# Reshaping a nanobody against mitochondrial elongation factor Ts

The target, from *Dictyostelium discoideum* mitochondrial elongation factor Ts: PTELVVQLRKKTQSPVQECKKALQASNNDMDGAIKWLLEKGKATAEKLKSRVSAEGIISVLVDSGSGKAVILEMNSETDFVSRGDIFRNLARDISKATLSNPISGGKLAENGILELDPTQVENIYPIKINITNEDGVAEEMTIKDSIVRIVSKLRENIVIRRASFIQPLNNNNNNSKSYISSYAHDSTSEKKDVGRLGSIVQFEYQGDCNNMNSLKEFANQLAIHIVSNSPSVVTVNDIPSSVLEECKNNNKNPESLYDDMVLYEQSYMYSPDHSVKQYLEILSEKLGIKNLSVKTFRRYAIGETAERV

The starting nanobody: QLQLVESGGGLVQAGGSMRLSCAASGTFSEYAMGWHRQAPGKQRELVARIMSGSTDYDDSVKGRFTISRDNTKNTVYLQMNSLKVEDTAVYYCAAGEWFGYDSGYEYDYWGQGTQVTVSS

The predicted pose of the binder on its target:
């Protein structure tokens, strides 16, 4: 029944041949065929689950109104898939949904970022999201079901590897203002919200900024600096004690870590005669604000946390 | 249901250019499309594939061949430049809803092929 196949395909976004098989298996009962396709998709996703997925994208999204941001890594097996619109649009939809919804099992890091623990990635999956289907109509489904659907179409293992979420500032202690910037490095994208490298950065300051365009420009440039220079902590005091202990055990001066790890100690890419810390001080004075600082940041690169077993 | 018809093949001298076309009988915007070729005595091999936002090429043709598509005309093209004698083959257009690395699933639809002959 050609009409039923067309209807089933639009409803499920499943391949034509699978829709035909589903209708045959279900005696042309549409509800039965939909169930058949869902169970087949789950079986396919499970079969593909063990495949190594080292390609992918980084998706970044900032909601300036709520003071929130997300950076998310989603992986595929090949770059053909990860460059494709189906894959990238799924990552954008997931990022949008997770930005608005608390996730279970996330861990608040010392720097105030809510992190999805890599060993508990499935906890993000129960969140229901709105996905725009091929007809432009929003459909509500879980992240897991959306991935199962796309895996069934793309025939590659797809995983959410990790995500980090910037939370709004806590205003209880001062009248701090916040600004968040992001950057995604993508040589072929028309949008700058997905790429192979990315960062999100939260700034804090007090007072009234006399030139918000300059602050925004700097914030965007620092996000680029973070992608390019790969810091892991904001200040020297943020260096984990385990890293310092390892440095001592190898008879190395801890200051050897600064250029590699500490954002504030790095030469600022857009003003190399200044450290990032020095430039923040200069800009704070120029903008008429106080204590312009980086509250937190995250940097992701595709494959830097690839599965080990 | 989807029918694919290739055209544009023929005889060309080495170093020359040729453009193949694949017309589809219906809308294919939701399909991955590909060109495959089969030289005499060899297995059919992928030459190029395209989906929304992404293209991919066999190493032997990178930089010389370009795949493109026009969804308004339901047509996929293969622009072949700097042709070599080893490019001689029957070229097939294919369409499928299976886009991934694991090509164990065959494309759903195939054309009848168009001969490309590159003379020295």
């Amino acid at each position: 029944p050609t009409e039923l196949v067309v209807q089933l395909r639009k409803k499920t976004q499943s391949p034509v041949q699978e829709c035909k098989k589903a209708l045959q298996a279900s005696n042309n009962d549409m509800d039965g065929a939909i169930k058949w396709l869902l169970e087949k998709g789950k079986a396919t996703a499970e079969k593909l689950k063990s495949r190594v997925s080292a390609e992918g994208i980084i998706s970044v999204l900032v909601d300036s109104g709520s003071g929130k941001a997300v950076i998310l890594e989603m992986n595929s097996e090949t770059d053909f898939v990860s460059r494709g619109d189906i894959f990238r649009n799924l990552a954008r939809d997931i990022s949008k949904a997770t930005l608005s919804n608390p996730i279970s099992g996330g861990k608040l890091a010392e720097n105030g970022i809510l992190e999805l623990d890599p060993t508990q990635v499935e906890n993000i999956y129960p969140i229901k999201i709105n996905i725009t289907n091929e007809d432009g109509v929003a459909e509500e489904m879980t992240i897991k079901d959306s991935i199962v659907r796309i895996v069934s179409k793309l025939r590659e293992n797809i995983v959410i590897r990790r995500a980090s979420f910037i939370q709004p500032l806590n205003n209880n202690n001062n009248n701090s203002k916040s600004y968040i910037s992001s950057y995604a490095h993508d040589s072929t994208s028309e949008k700058k919200d997905v790429g192979r490298l990315g960062s999100i950065v939260q700034f804090e300051y007090q007072g009234d900024c006399n030139n918000m365009n300059s602050l925004k420009e700097f914030a965007n440039q620092l996000a680029i600096h973070i992608v390019s220079n790969s810091p892991s902590v904001v200040t020297v005091n943020d260096i984990p004690s385990s890293v310092l202990e390892e440095c001592k055990n190898n008879n190395k001066n801890p200051e050897s870590l600064y250029d590699d790890m500490v954002l504030y100690e790095q030469s600022y890419m857009y003003s190399p005669d200044h450290s990032v810390k020095q430039y923040l001080e200069i800009l704070s004075e120029k903008l008429g604000i106080k204590n312009l600082s980086v509250k937190t940041f995250r940097r992701y690169a595709i494959g830097e946390t690839a599965e080990r077993v | 249901q989807l029918q694919l018809v290739e055209s544009g093949g023929g005889l060309v001298q080495a170093g020359g250019s040729m453009r193949l076309s694949c017309a589809a009988s219906g809308t294919f915007s939701e399909y991955a499309m590909g060109w495959h070729r089969q030289a005499p005595g060899k297995q059919r091999e992928l030459v190029a594939r395209i989906m929304s936002g992404s293209t991919d090429y066999d190493d032997s043709v990178k930089g010389r061949f370009t795949i493109s598509r026009d969804n308004t005309k339901n047509t996929v093209y293969l622009q072949m430049n700097s042709l070599k004698v080893e490019d001689t083959a029957v070229y097939y257009c294919a369409a499928g809803e299976w886009f991934g690395y694991d090509s164990g699933y065959e494309y759903d639809y195939w054309g009848q092929g168009t001969q490309v002959t590159v003379s020295s």

Numbering is sequential along each chain and follows no antibody scheme. All structures and outcomes here were predicted computationally, and none was tested by experiment.

The site was largely helical. The binder's CDR2 gathered around target Phe80 and hydrogen bonded to Arg83 and Asp85. CDR3 reached from target Arg9 and Pro15 across to Ile86 and the stretch from Lys153 to Glu156. Each design was made from the best one so far, which I call the parent.

## 1. Positions 32 and 98

This design put valine in place of Ala32 in CDR1 and tyrosine in place of Trp98 in CDR3. The alanine had no lasting contact, while the tryptophan lay against target Pro15, Glu18 and Arg155. If I had to sum up the pair's predicted binding in a word, it would be better, and this became the parent.

Val32 reached target Phe80. Tyr98 kept Pro15 and Arg155 and hydrogen bonded to Glu18. Either the added hydrophobic contact or the new polar one could have helped.

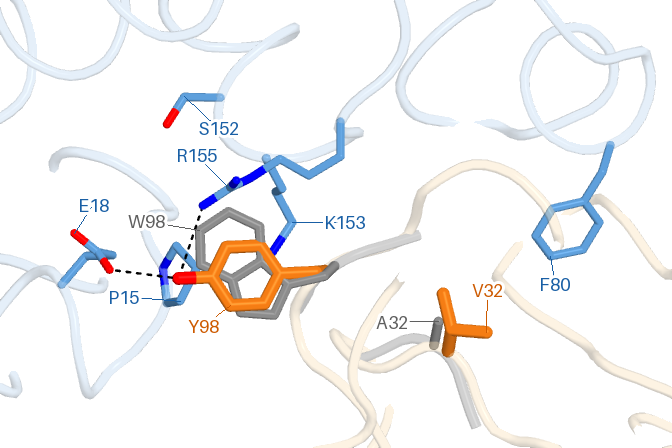
Tyrosine in place of Trp98 and valine in place of Ala32, with old side chains gray, new ones orange, and target residues including Pro15, Glu18 and Phe80 blue. The close-ups each come from a single predicted structure, whose polar contacts are dashed; the text follows the consensus of the predictions, so the two can differ.

## 2. Positions 32, 51 and 99

Next came alanine in place of Val32, phenylalanine in place of Met51 in CDR2, and isoleucine in place of Phe99 in CDR3. Val32 had touched target Phe80, and Met51 both Phe80 and Val81. Phe99 had rested on target Ile86, Lys153 and Leu154, with a backbone hydrogen bond to Lys153. With these introduced, the verdict for predicted binding was little change, and the parent stayed.

The binder shifted, Phe51 meeting target Phe80, Ile86 and Leu154 while Ile99 only grazed Arg155. One ring had partly taken over the other's patch, so gains and losses may have cancelled.

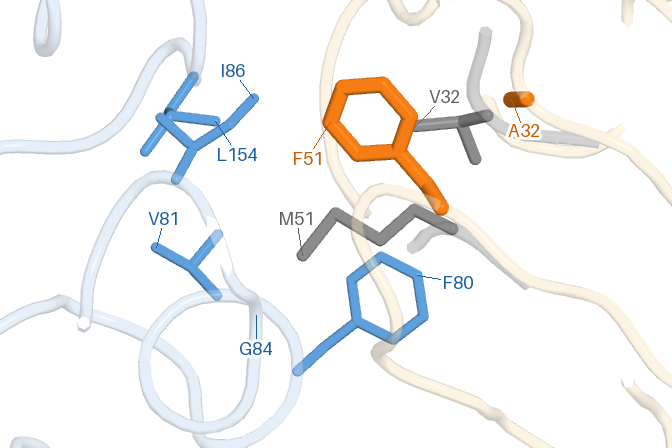
Phenylalanine in place of Met51 and alanine in place of Val32, with target Phe80, Val81, Ile86 and Leu154.

## 3. Positions 30, 51 and 99

Here aspartate stood in place of Glu30 in CDR1, phenylalanine in place of Met51, and valine in place of Phe99. Glu30 had merely brushed target Arg9 and Lys153, while the other two covered the hydrophobic surface from Phe80 to Leu154. Against the target, the trio was computed to be a probable wash, and it was set aside.

In a shifted pose, Asp30 formed salt bridges with both basic residues and Phe51 met target Phe80 and Leu154. Val99 made almost no contact and Asp30 sat near target Glu134, which may have offset those gains.

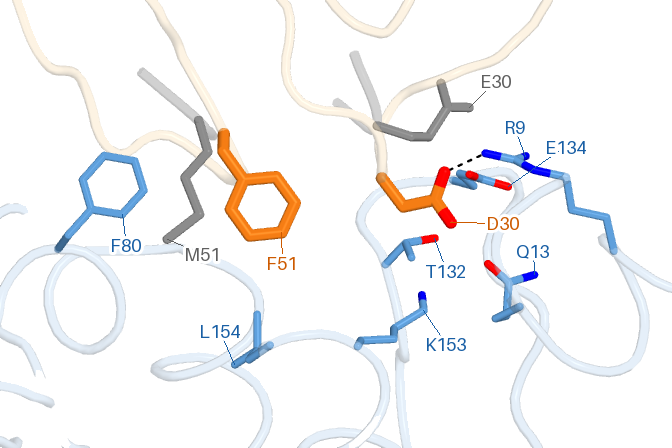
Aspartate in place of Glu30 and phenylalanine in place of Met51, with target Arg9, Phe80, Glu134, Lys153 and Leu154.

## 4. Positions 32 and 51

The mutations were alanine in place of Val32 and tyrosine in place of Met51, two residues that had leaned on target Phe80. With these on the binder, predicted binding was down against the parent.

Tyr51 touched target Phe80, Ile86, Lys153 and Leu154 and hydrogen bonded to Lys153, so the contacts do not explain the loss. Possibly it competed for space with binder Phe99.

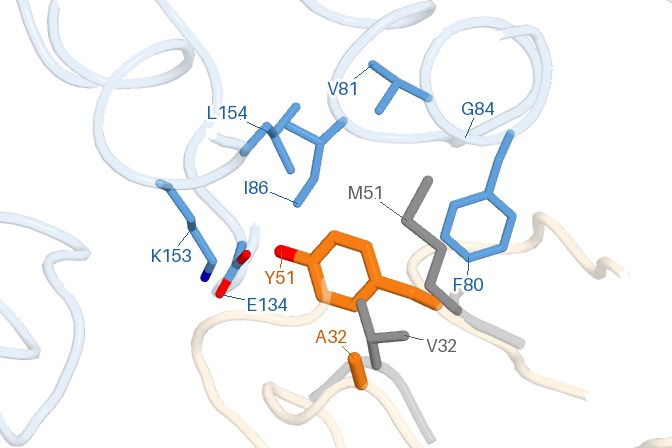
Tyrosine in place of Met51 and alanine in place of Val32, with target Phe80, Ile86, Lys153 and Leu154.

## 5. Positions 32 and 54

This design had alanine in place of Val32 and threonine in place of Ser54 in CDR2. Both had touched target Phe80, and the serine also bonded to its backbone and lay against Arg83. In silico, the pair lowered affinity sharply.

No reliable binding mode emerged. Ala32 had been compatible with a defined complex before, so I suspect the threonine, whose extra methyl may not fit so near the target backbone.

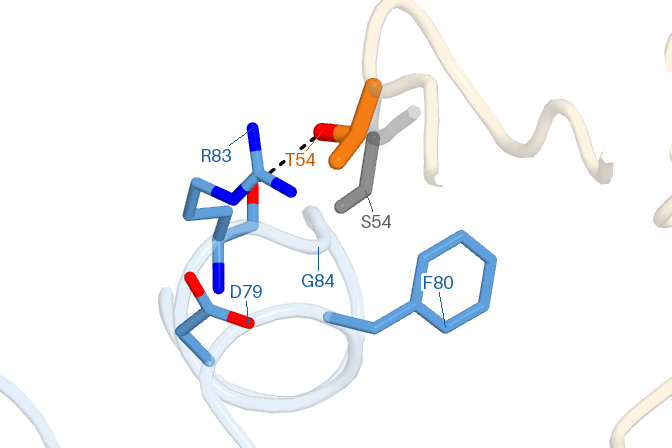
Threonine in place of Ser54, with target Asp79, Phe80, Arg83 and Gly84.

## 6. Positions 30 and 32

CDR1 received aspartate in place of Glu30 and alanine in place of Val32. The glutamate had skimmed target Arg9 and Lys153, and the valine had touched Phe80. The change helped predicted binding and gave the new parent, with Tyr98 retained.

Asp30 made a salt bridge with target Arg9, although it also lay against the like-charged Glu134. Ala32 had no stable partner. The salt bridge may have mattered, but the two mutations were not separated. Val32, at least, looked dispensable.

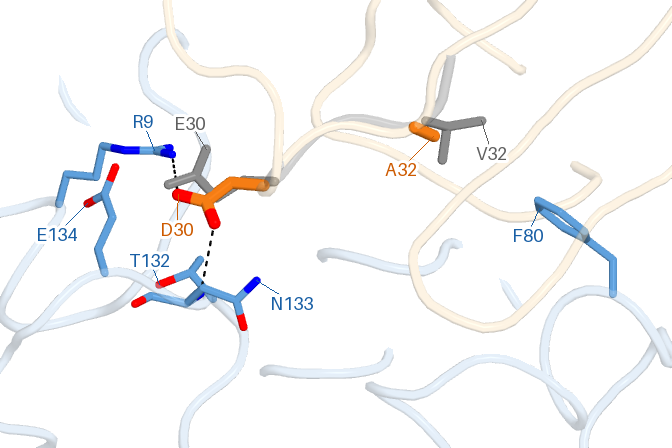
Aspartate in place of Glu30 and alanine in place of Val32, with target Arg9, Phe80 and Glu134.

## 7. Positions 30, 51 and 105

This design carried glutamate in place of Asp30, phenylalanine in place of Met51, and tryptophan in place of Tyr105 in CDR3. Asp30 had paired with target Arg9, Met51 had touched Phe80 and Val81, and Tyr105 had no persistent contact. In a word, the predicted effect was neutral, so the parent stayed.

The binder moved, bringing Trp105 onto target Phe80, Phe51 onto Lys153 and Leu154, and Glu30 into a salt bridge with Lys153. Binder Ser52 lost its hydrogen bonds to target Asp85, perhaps cancelling the benefit.

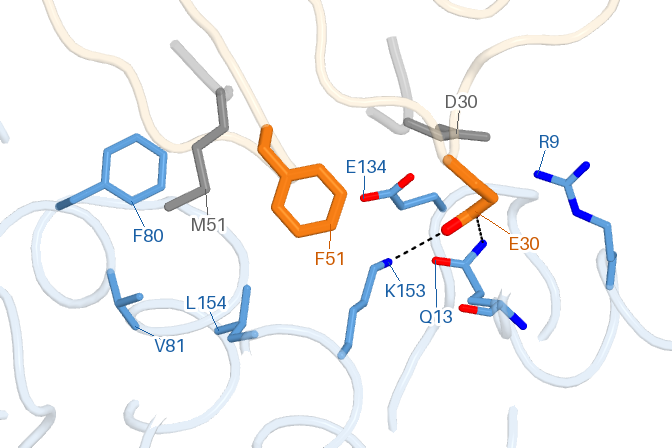
Glutamate in place of Asp30 and phenylalanine in place of Met51, with target Arg9, Gln13, Phe80, Lys153 and Leu154.

## 8. Positions 54 and 55

CDR2 took leucine in place of Ser54 and glutamate in place of Thr55. The serine had hydrogen bonded to the backbone of target Phe80, and the threonine's backbone to Arg83. With both introduced, the verdict for modelled binding was severe impairment.

The binder could not be placed with confidence. Leucine adds bulk and removes the hydroxyl, which fits a tight polar site at position 54, though the new charge may also have hurt.

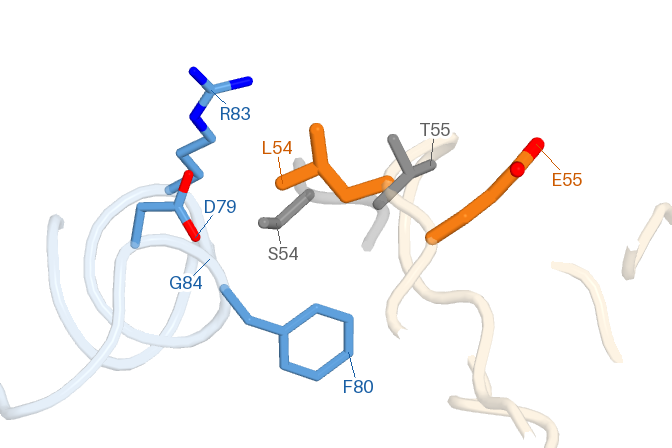
Leucine in place of Ser54 and glutamate in place of Thr55, with target Asp79, Phe80, Arg83 and Gly84.

## 9. Positions 30, 51 and 99

Here the binder had glutamate in place of Asp30, tryptophan in place of Met51, and methionine in place of Phe99. On the target, Asp30 had engaged Arg9, Met51 had covered Phe80 and Val81, and Phe99 had covered Ile86, Lys153 and Leu154. The computed effect on target binding was a probable impairment.

The pose changed, with Trp51 on target Phe80, Ile86 and Leu154, but Glu30 hardly reached Arg9 and Met99 hardly reached Arg155. The large indole may have seated the binder so that those contacts could not close.

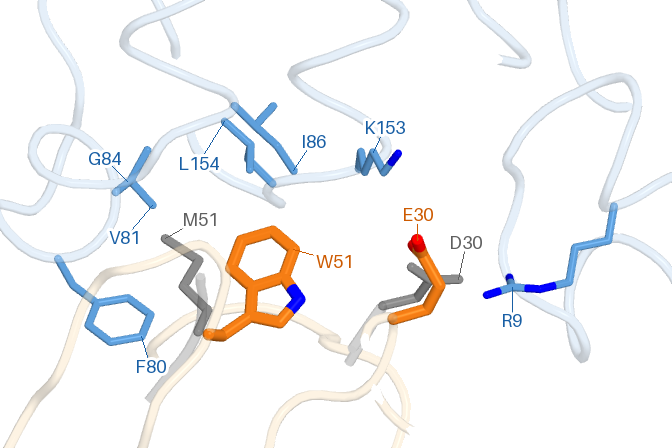
Tryptophan in place of Met51 and glutamate in place of Asp30, with target Arg9, Phe80, Ile86 and Leu154.

## 10. Positions 50, 100 and 102

The mutations were leucine in place of Ile50 in CDR2 and tryptophan in place of both Gly100 and Asp102 in CDR3. Ile50 had grazed target Phe80, Gly100 had shared a backbone hydrogen bond with Leu154, and Asp102 had a salt bridge with target Arg51. With these on the binder, predicted binding fell far below the parent's.

There was no trustworthy complex to inspect. Crowding at the glycine and loss of the salt bridge are both plausible causes, but neither was tested alone.

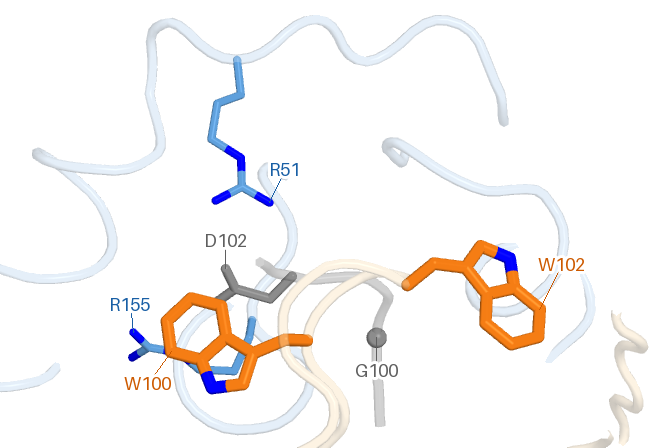
Tryptophan in place of Gly100 and Asp102, with the parent overlaid on the new pose and target Arg51 and Arg155 shown.

## 11. Positions 30, 51 and 99

This design put glutamate in place of Asp30, phenylalanine in place of Met51, and methionine in place of Phe99. The aspartate had paired with target Arg9, and the other two had shared the surface from Phe80 to Leu154. In silico, the combination raised affinity, and it became the parent.

The binder shifted, setting Phe51 on target Phe80, Ile86 and Leu154. Glu30 formed a salt bridge with Arg9, Met99 lay along Arg155, and binder Ser52 bonded to the backbone of Asp85 and Ile86. Design 9 differed only at position 51, so phenylalanine was favored over tryptophan here, presumably for its size. Design 2 differed only in having Ile99, suggesting that the longer, flexible methionine reached Arg155 more easily.

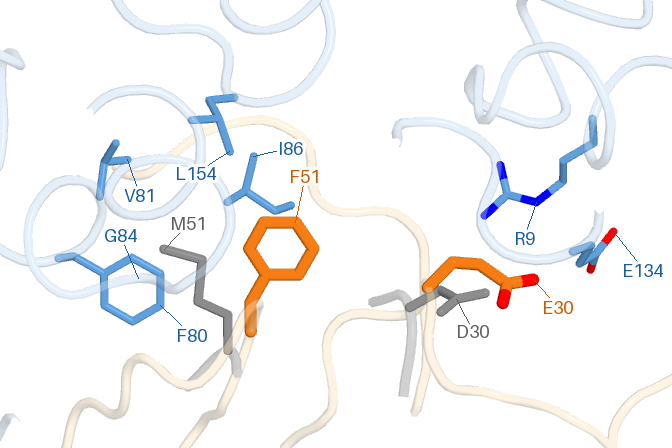
Glutamate in place of Asp30 and phenylalanine in place of Met51, with target Arg9, Phe80, Ile86 and Leu154.

## 12. Position 97

The single mutation was tyrosine in place of Glu97 in CDR3. The glutamate had formed a salt bridge with target Arg9, touched Pro15 and Val16, and bonded to the Val16 backbone. The change was about neutral for predicted binding and was not kept.

Tyr97 spread over target Arg9, Gln13, Ser14 and Pro15. Its broad ring may have repaid the lost polar interactions.

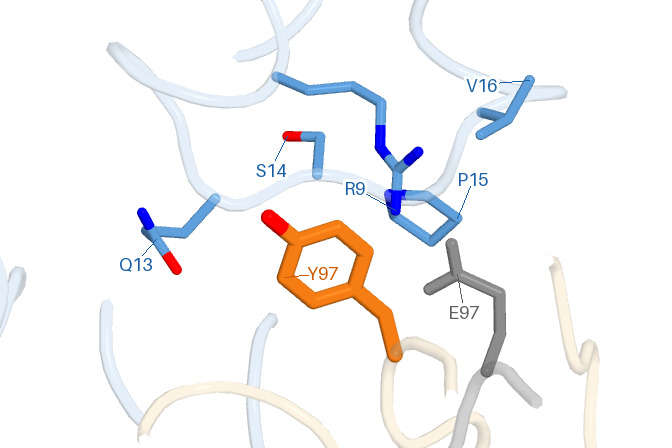
Tyrosine in place of Glu97, with target Arg9, Gln13, Ser14, Pro15 and Val16.

## 13. Positions 51 and 99

Next came tyrosine in place of Phe51 and valine in place of Met99. Phe51 had bridged target Phe80, Ile86 and Leu154, and Met99 had rested on Arg155. Summed up briefly, predicted binding was slightly worse.

Tyr51 kept Phe80 and Ile86 but lost Leu154, and the short valine scarcely reached Arg155. Either loss could account for the small decline.

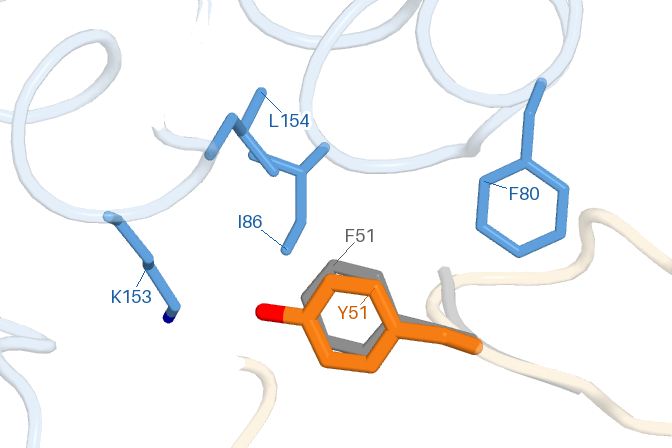
Tyrosine in place of Phe51, with target Phe80, Ile86, Lys153 and Leu154.

## 14. Positions 54 and 98

This design had tryptophan in place of Ser54 and phenylalanine in place of Tyr98. The serine had hydrogen bonded to target Arg83 and the Phe80 backbone, and the tyrosine by now lay on Phe80 and Leu154. With these introduced, the verdict for predicted binding was a large impairment.

No dependable pose was found. Removing a hydroxyl at position 98 is the milder change, so I suspect the bulky indole at 54.

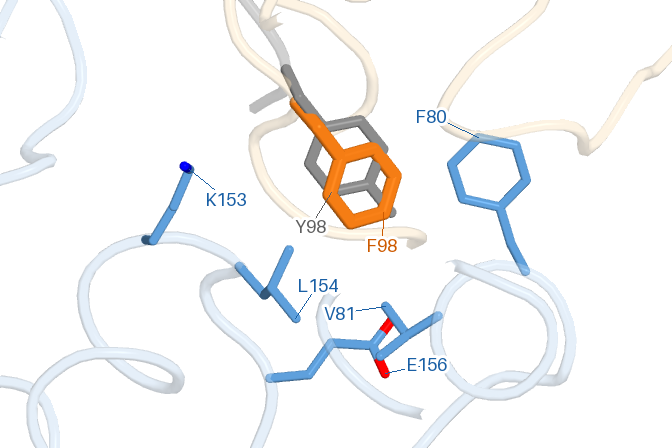
Phenylalanine in place of Tyr98, with target Phe80, Val81, Lys153, Leu154 and Glu156.

## The best design and what the target wants

Design 11 was the best overall: QLQLVESGGGLVQAGGSMRLSCAASGTFSEYAMGWHRQAPGKQRELVARIFSGSTDYDDSVKGRFTISRDNTKNTVYLQMNSLKVEDTAVYYCAAGEYMGYDSGYEYDYWGQGTQVTVSS

It differed from the start by Phe51, Tyr98 and Met99 and was predicted to bind far better, though its interface was modelled with only moderate confidence.

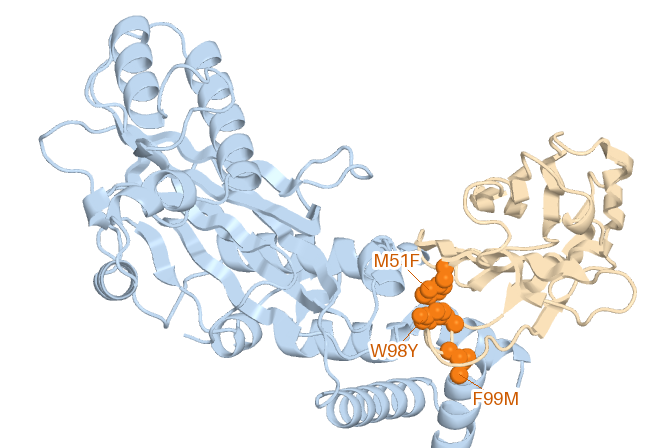
The final complex, with the target pale blue, the binder pale orange and the side chains that differ from the start as orange spheres.

The predictions favored a binder built around target Phe80, Ile86 and Leu154, with phenylalanine at binder position 51 covering all three and Tyr98 alongside. Phe51 brought a gain only in the design that also had Met99 lying on target Arg155. An acid at position 30 suited target Arg9, while position 97 accepted glutamate or tyrosine. In CDR2, Ser52, Ser54 and the Thr55 backbone supplied hydrogen bonds along target residues 80 to 86.

The predictions argued against tyrosine or tryptophan at 51, and showed no gain with valine or isoleucine at 99. Above all, they favored keeping the small Ser54 and leaving Ile50, Gly100 and Asp102 alone. Every design that altered these fared far worse, although each carried more than one mutation.